Side-chain preferences of a nanobody against a SPOR domain

The surface covered by the binder is one face of a helix, with an adjoining strand and loop, on a SPOR domain-containing protein from an unclassified Symploca. The structures and binding effects described here all come from computation, and none has been measured in a laboratory.

The target sequence, possibly one domain of the protein, is: MNELERQVYLQRLCPWCLIKPLPNMQRTVVGRFRTQNDAEGHMRALHSLMPTNNYIVVFDPAPNQGETSL

The starting binder, a nanobody (VHH), is: QVQLQESGGGLVQAGGSLTLSCAVSGLIGRIVAMGWFRQAPGKEREFVAAIFRSDGITYYTDSVKGRFTISRDNAKNTVFLQMNSLKPEDTAVYYCAAVLEIYDERLGRYILELYWGQGTQVTVSS

Folding the sequences together gives this model.
Amino acid sequence: MNELERQVYLQRLCPWCLIKPLPNMQRTVVGRFRTQNDAEGHMRALHSLMPTNNYIVVFDPAPNQGETSL
Amino acid sequence: QVQLQESGGGLVQAGGSLTLSCAVSGLIGRIVAMGWFRQAPGKEREFVAAIFRSDGITYYTDSVKGRFTISRDNAKNTVFLQMNSLKPEDTAVYYCAAVLEIYDERLGRYILELYWGQGTQVTVSS
């Protein structure tokens, strides 16, 4: 399995994507989760830790940018 | 009353290692996540790492990825930060943080609250 195929496969397993929006309509993927509940639980706790950061959960089964730091 | 007690800070040469630990006592709710922040002189406090209690998923700031490892001992309500390949720019006061889920009687629901330790100094000499 090549790298592109592996990335698509992993993204389909964990389609619930936790996003930190950045300026200029850019975004950073913080993590991916199998369920919406897990993604939203992480979103709420990360917001508690860093209340000035906006986090959102989106359903994103298509390939996207790799994970970055919080 | 919830208390977070850090230990393990100190003075170390660049390239060295330290392990920080933090234990939570006086729980009034369930721990959701624990983590570490740091504040260097003249800078704002910044996130370093966090670990979620239930699934063990971890998060790191970019500048520490590959050098720092966060881990937990759920039975002891303790979090650890293994810091390797330390650099002078890692010099800071390191604060333990815990996110607890507690029942808020005023709102009639569970809420998340953040608790802080008092900090431990890490100094990395060149």
């Amino acid at each position: 399995m090549n790298e592109l195929e592996r990335q698509v496969y992993l993204q389909r397993l964990c389609p619930w994507c936790l996003i930190k929006p950045l300026p200029n309509m850019q975004r950073t993927v913080v993590g991916r989760f199998r369920t919406q509940n897990d993604a939203e639980g992480h979103m709420r706790a990360l917001h508690s830790l860093m209340p000035t950061n906006n986090y959102i959960v989106v359903f994103d089964p298509a390939p996207n940018q790799g994970e970055t730091s919080l | 009353q919830v208390q977070l007690q850090e230990s393990g800070g100190g003075l170390v040469q660049a390239g060295g290692s330290l392990t920080l630990s933090c234990a939570v006592s006086g729980l009034i709710g369930r721990i959701v996540a624990m983590g570490w922040f740091r504040q260097a002189p003249g800078k704002e406090r910044e996130f370093v790492a966090a670990i979620f209690r239930s699934d063990g998923i971890t998060y790191y700031t970019d500048s520490v990825k590959g050098r720092f490892t966060i881990s937990r001992d759920n039975a002891k309500n303790t979090v650890f930060l293994q810091m390797n390949s330390l650099k002078p720019e890692d010099t800071a006061v390191y604060y333990c943080a815990a996110v607890l889920e507690i029942y808020d009687e005023r709102l009639g629901r569970y809420i998340l609250e953040l608790y802080w330790g008092q900090g431990t100094q890490v100094t990395v000499s060149s």

Numbering is sequential along each chain and follows no antibody scheme. Initially, the binder's CDR2 lies against target V30, F33, H42, A45 and L46, its CDR3 meets target R44, A45, S48 and L49, and framework residues F37 and F47 cover target M50, with F37 also reaching L49. Each variant is compared with the parent sequence, the best design up to that point. All edits are in the binder.

The edit D55->T, in CDR2, is computed to be unfavorable. Aspartate accepts a hydrogen bond from target H42, whereas the threonine variant has no reliably modelled binding arrangement. A neutral, branched side chain may be a poorer partner for the histidine ring, and D55 stays.

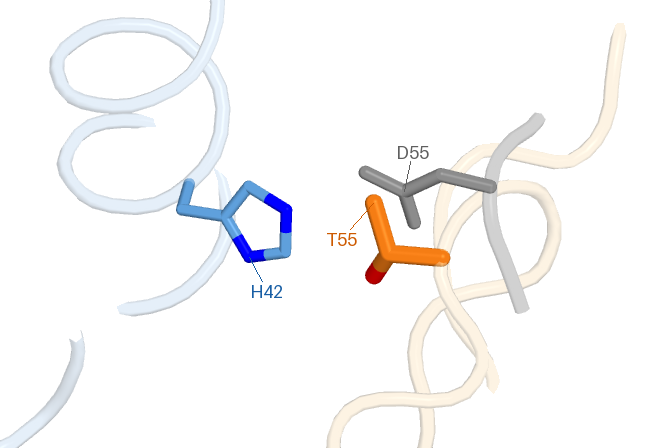
D55->T beside target H42, with the old side chain in gray, the new one in orange and target residues in blue. In every panel, a dashed line is a polar contact in that particular model; the discussion ignores those that don't recur across predictions.

With S54->R, also in CDR2, the modelled interaction gets stronger. Neither serine nor arginine touches the target consistently in this comparison, and binder V99 loses its contact with target S48, so the contacts do not explain the gain. This variant becomes the parent sequence.

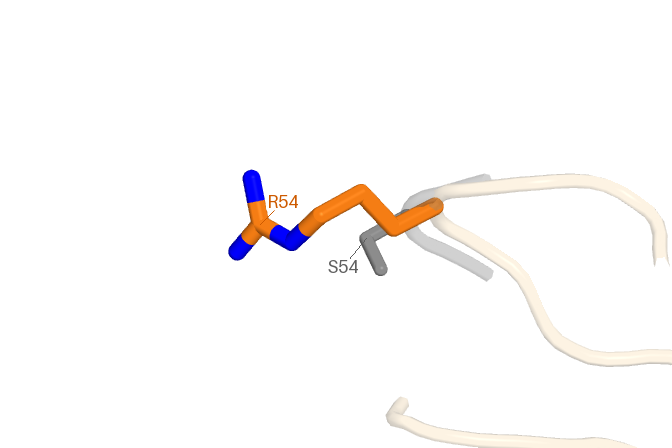
S54->R, with no target residue near enough to be drawn.

D55->R/Y59->S/L114->S, spanning CDR2 and CDR3, is far less likely to bind, by the model. In the parent, D55 and Y59 both hydrogen-bond to target H42, Y59 also rests on V30 and L46, and L114 covers target L49. The variant cannot be placed with confidence. It reverses a charge and strips away much nonpolar surface, either of which could matter, and it is discarded.

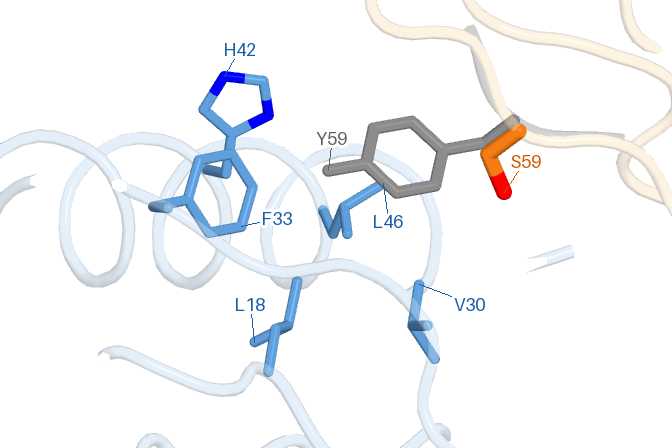
Y59->S laid onto the parent's pose, near target L18, V30, F33, H42 and L46.

For A50->Y/V99->I/L114->E, computed binding goes down sharply. Binder A50 in CDR2 grazes target L49, while V99 and L114 in CDR3 press against it. No dependable complex emerges after the edits. Crowding by tyrosine or a carboxylate beside the leucine could be responsible, and the parent is retained.

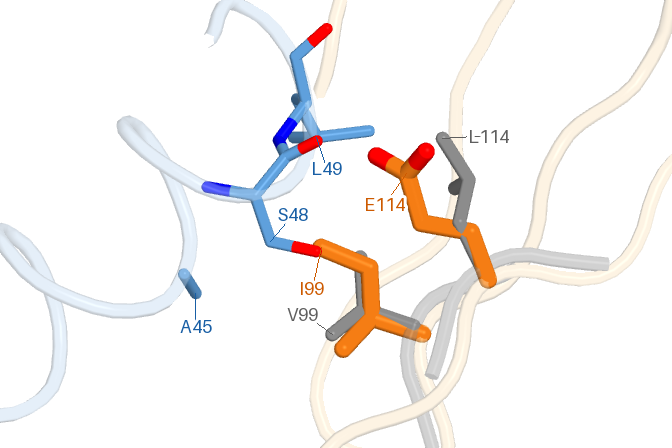
V99->I and L114->E laid onto the parent's pose, near target A45, S48 and L49.

A33->V, in CDR1, is computed to be favorable. Alanine has no stable contact, but valine reaches target L49, and its two additional methyl groups probably fill space beside that leucine. Binder F37 and V99 also regain contact with target M50 and S48, respectively. V33 joins R54 in the parent sequence.

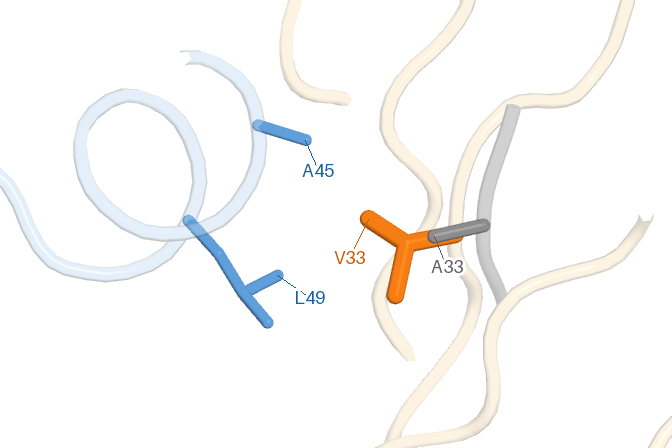
A33->V beside target A45 and L49.

V32->M/I57->R/Y59->A, in CDR1 and CDR2, is markedly inferior by the score. In the parent, V32 only brushes target A45, but I57 lies on F33 and H42, and Y59 spans L18, V30, H42 and L46. The variant's position on the target is uncertain. Offering a charge and a methyl group to this largely hydrophobic patch is a plausible cause, and the edits are dropped.

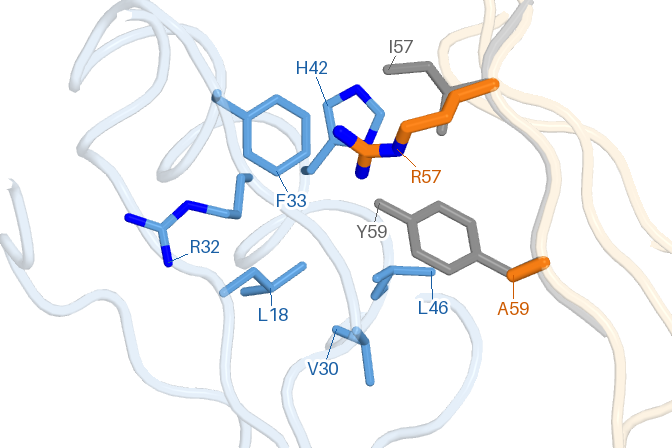
Y59->A and I57->R laid onto the parent's pose, near target V30, F33, H42 and L46.

The modelled interaction gets much weaker with D55->S/I57->S/L100->V. S55 preserves the hydrogen bond to target H42, and CDR3 position 100 has no lasting contact in either form. S57, however, loses target F33 and scarcely reaches H42, while binder Y59 loses both its packing and its hydrogen bond with H42. The CDR2 contact appears to loosen despite the surviving bond at 55, so the parent stands.

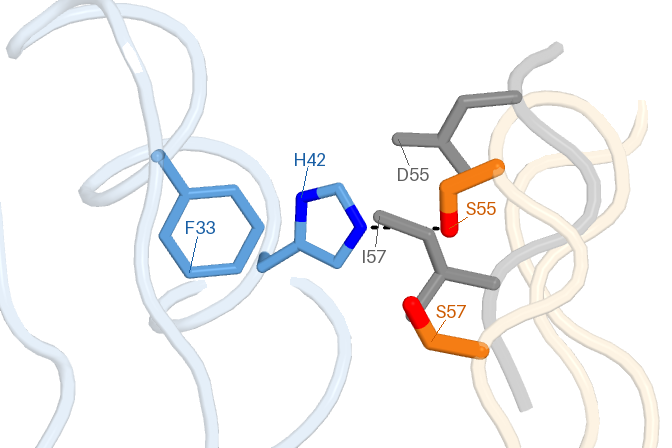
I57->S and D55->S beside target F33 and H42.

R54->Q/Y59->G/L114->P is computed to be strongly unfavorable. In the current parent, R54 forms a salt bridge with target D38, which offers a possible reason for its earlier benefit. The edits remove that charge, the ring at 59 and the leucine covering target L49, and glycine and proline may also disturb the backbone. No convincing pose remains to help separate these effects, and the variant is set aside.

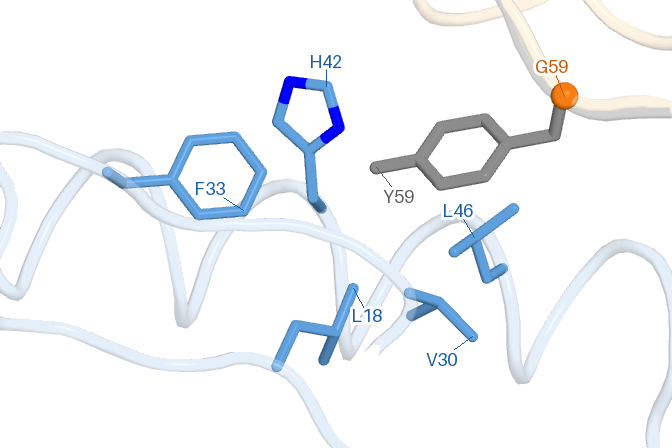
Y59->G laid onto the parent's pose, near target L18, V30, F33, H42 and L46.

With F52->M/V99->I/L112->F, computed binding goes down. In CDR3, I99 keeps target S48 and L49, and F112 keeps R44 and S48. In CDR2, methionine retains the phenylalanine's contacts with target H42 and A45 but loses L46, while binder V33 gains A45. A flexible chain may cover the helix less well than a ring, although the edit is not isolated here. The parent is kept.

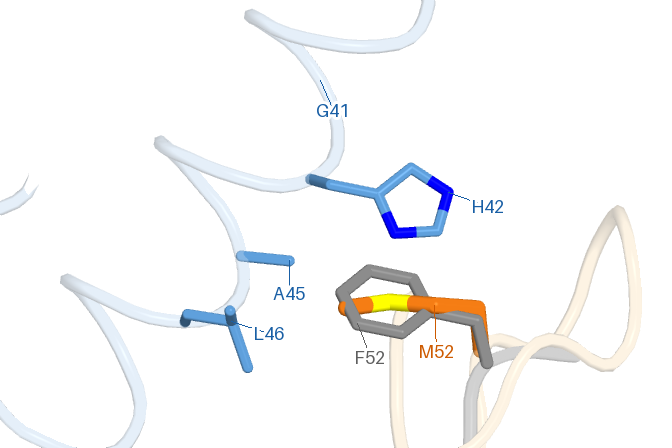
F52->M beside target H42, A45 and L46.

E105->R, in CDR3, leaves computed binding essentially unchanged. Neither side chain settles against the target, which probably explains why reversing the charge matters so little. The parent keeps E105.

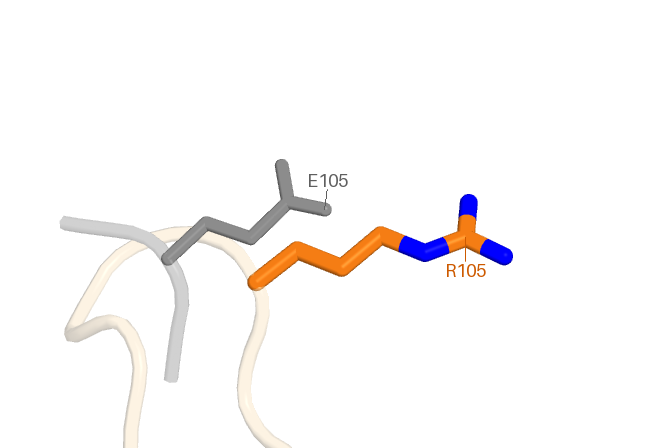
E105->R, with no target residue within drawing range.

The CDR2 edit Y59->H is inferior by the score. Histidine still touches target V30 and L46, but gives up the tyrosine's packing on L18 and H42 and its hydrogen bond to H42. A smaller polar ring may offer these nonpolar neighbors too little in compensation, and it is not adopted.

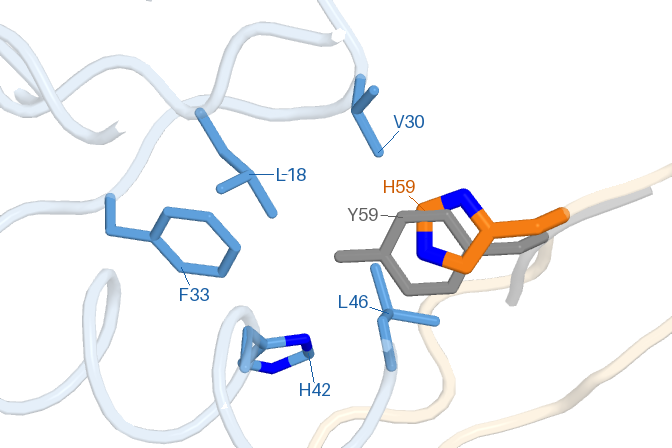
Y59->H among target L18, V30, F33, H42 and L46.

Y59->I/E105->R/L114->R is more likely to bind, by the model. I59 keeps only target V30 and L46, as histidine did, but presents a wholly nonpolar surface to them. R114 still lies against target L49 and adds a hydrogen bond to its backbone and contact with P51; arginine suits such a site because it has a hydrocarbon stem and a hydrogen-bonding tip. Binder I57 shifts from target H42 to V30, and V33 gains A45.

R105 makes no steady contact and was neutral alone, so the gain probably comes from position 59, position 114 or both. All three edits enter the parent sequence, which does without the hydrogen bond from position 59 to H42.

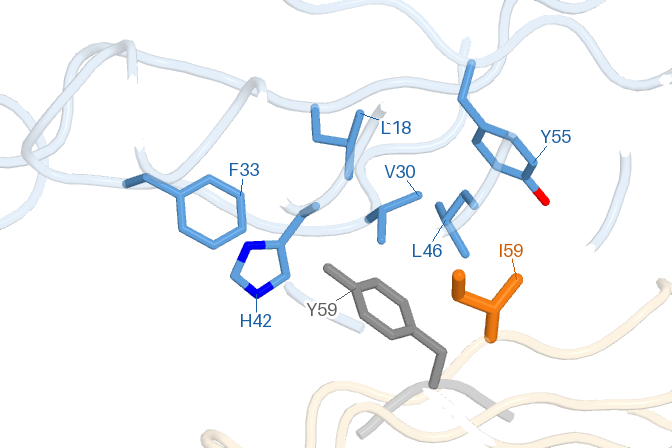
Y59->I near target L18, V30, F33, H42, L46 and Y55.

After F52->I, in CDR2, the modelled interaction gets weaker. Isoleucine touches target H42 and L46 but misses A45. Binder I57 also loses target V30, although D55 gains packing on H42. As with methionine, part of the helix slips out of reach, suggesting that the breadth of a ring is useful here. F52 remains.

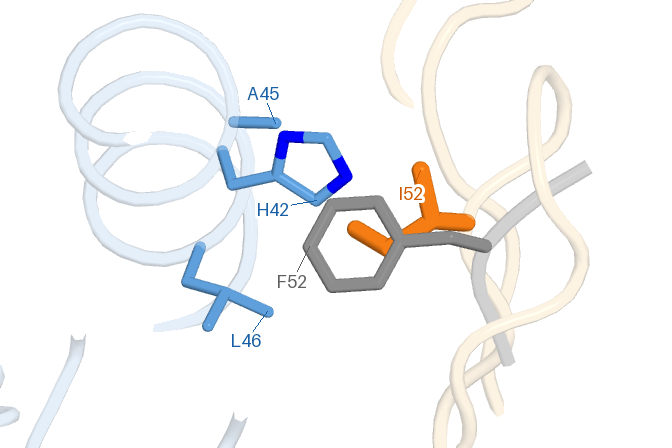
F52->I beside target H42, A45 and L46.

V99->I alone is about level with the parent by the score. Both CDR3 side chains lie against target S48 and L49, so the extra carbon finds no new partner, and valine is kept. This tolerance hints that the losses in earlier variants containing I99 came from their other edits.

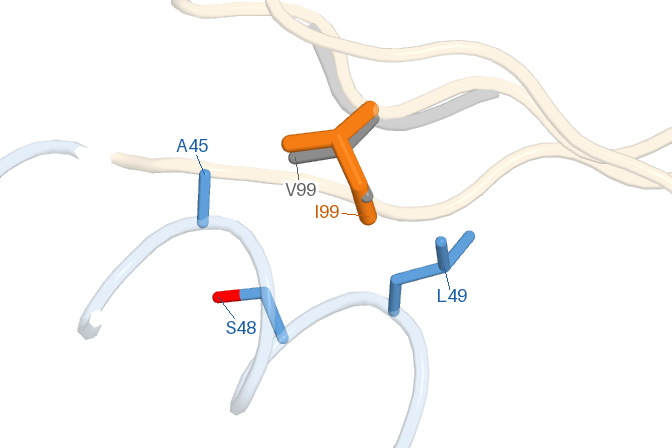
V99->I beside target A45, S48 and L49.

A97->V, at the base of CDR3, is computed to be neutral. Valine turns a marginal contact with target L49 into proper packing, but binder V33 loses target A45 and F37 loses M50. These changes may cancel, and the parent is unaltered.

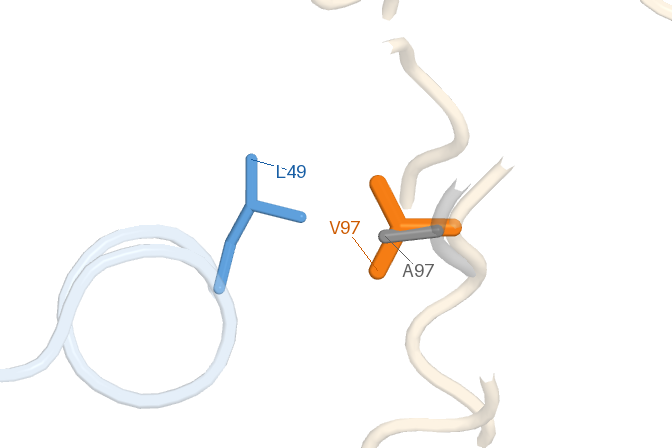
A97->V beside target L49.

Computed binding goes down steeply for I57->L/A97->F/E113->V. Leucine only skims target V30 and F33, where isoleucine packed, and V113 loses the glutamate's faint contact with S48. F97 reaches target L49, but binder V33 loses A45 and L49, and V99 loses S48, as though the ring displaces its neighbors. Binder D55 also comes close to target D38, a potentially repulsive pairing. None of the edits is carried forward.

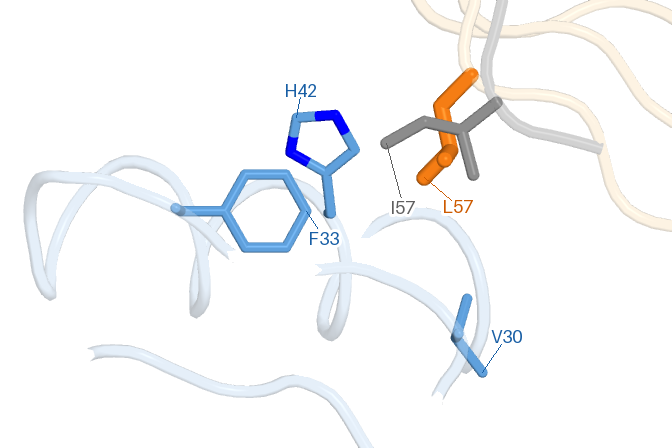
I57->L beside target V30, F33 and H42.

R54->Y/I59->L/V99->M is much less likely to bind, by the model. It removes the charge that pairs with target D38 and reshapes the side chains lying on V30 and L46 and on S48 and L49. Because the variant has no trustworthy pose, the loss cannot be traced to particular contacts. The parent stands.

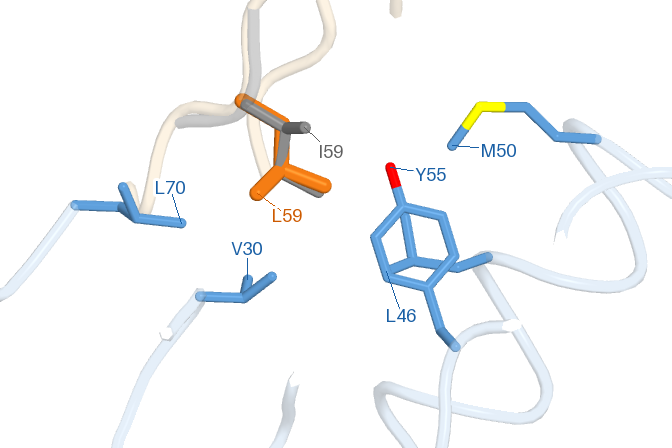
I59->L laid onto the parent's pose, near target V30, L46, M50 and Y55.

With F52->Y, the modelled interaction is about as strong as before. Tyrosine stays against target H42 and hydrogen-bonds to its backbone, but loses A45 and L46, while binder V32 picks up A45. The new contacts may offset the lost packing, which methionine and isoleucine apparently cannot do. Phenylalanine is retained.

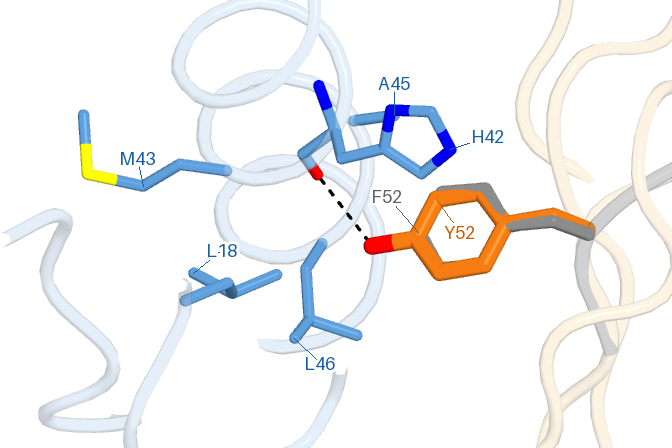
F52->Y near target L18, H42, M43, A45 and L46.

The best design overall carries A33->V/S54->R/Y59->I/E105->R/L114->R. It is far superior to the starting nanobody by the score, and its interface is predicted with confidence.

Its sequence is: QVQLQESGGGLVQAGGSLTLSCAVSGLIGRIVVMGWFRQAPGKEREFVAAIFRRDGITIYTDSVKGRFTISRDNAKNTVFLQMNSLKPEDTAVYYCAAVLEIYDRRLGRYILERYWGQGTQVTVSS

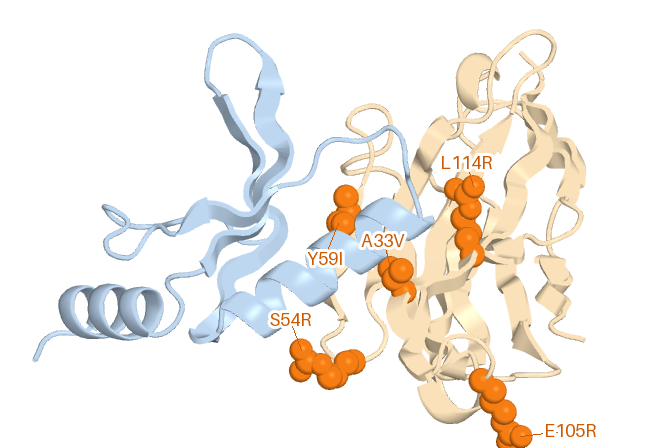
The whole final complex, with the target in pale blue, the binder in pale orange and side chains that differ from the start as orange spheres.

The predictions favor a binder that surrounds target L49 and M50 with closely fitted nonpolar side chains: valine at 33, valine or isoleucine at 99, and the framework phenylalanines at 37 and 47. They favor an aromatic ring at 52 over target H42, and the best design places isoleucines at 57 and 59 across V30, F33 and L46, with L112 against R44 and S48. Its polar contacts are R54 with target D38, D55 with H42, and R114 with the L49 backbone, although the benefits of I59 and R114 are not separated. Position 105 appears indifferent to charge.

The predictions disfavor threonine at 55, histidine at 59 and isoleucine at 52. Less certainly, since the evidence comes from combined edits, they argue against very small or charged side chains on the V30 and F33 patch, a carboxylate at 114, and bulky rings at 50 or 97, where space beside target L49 seems limited.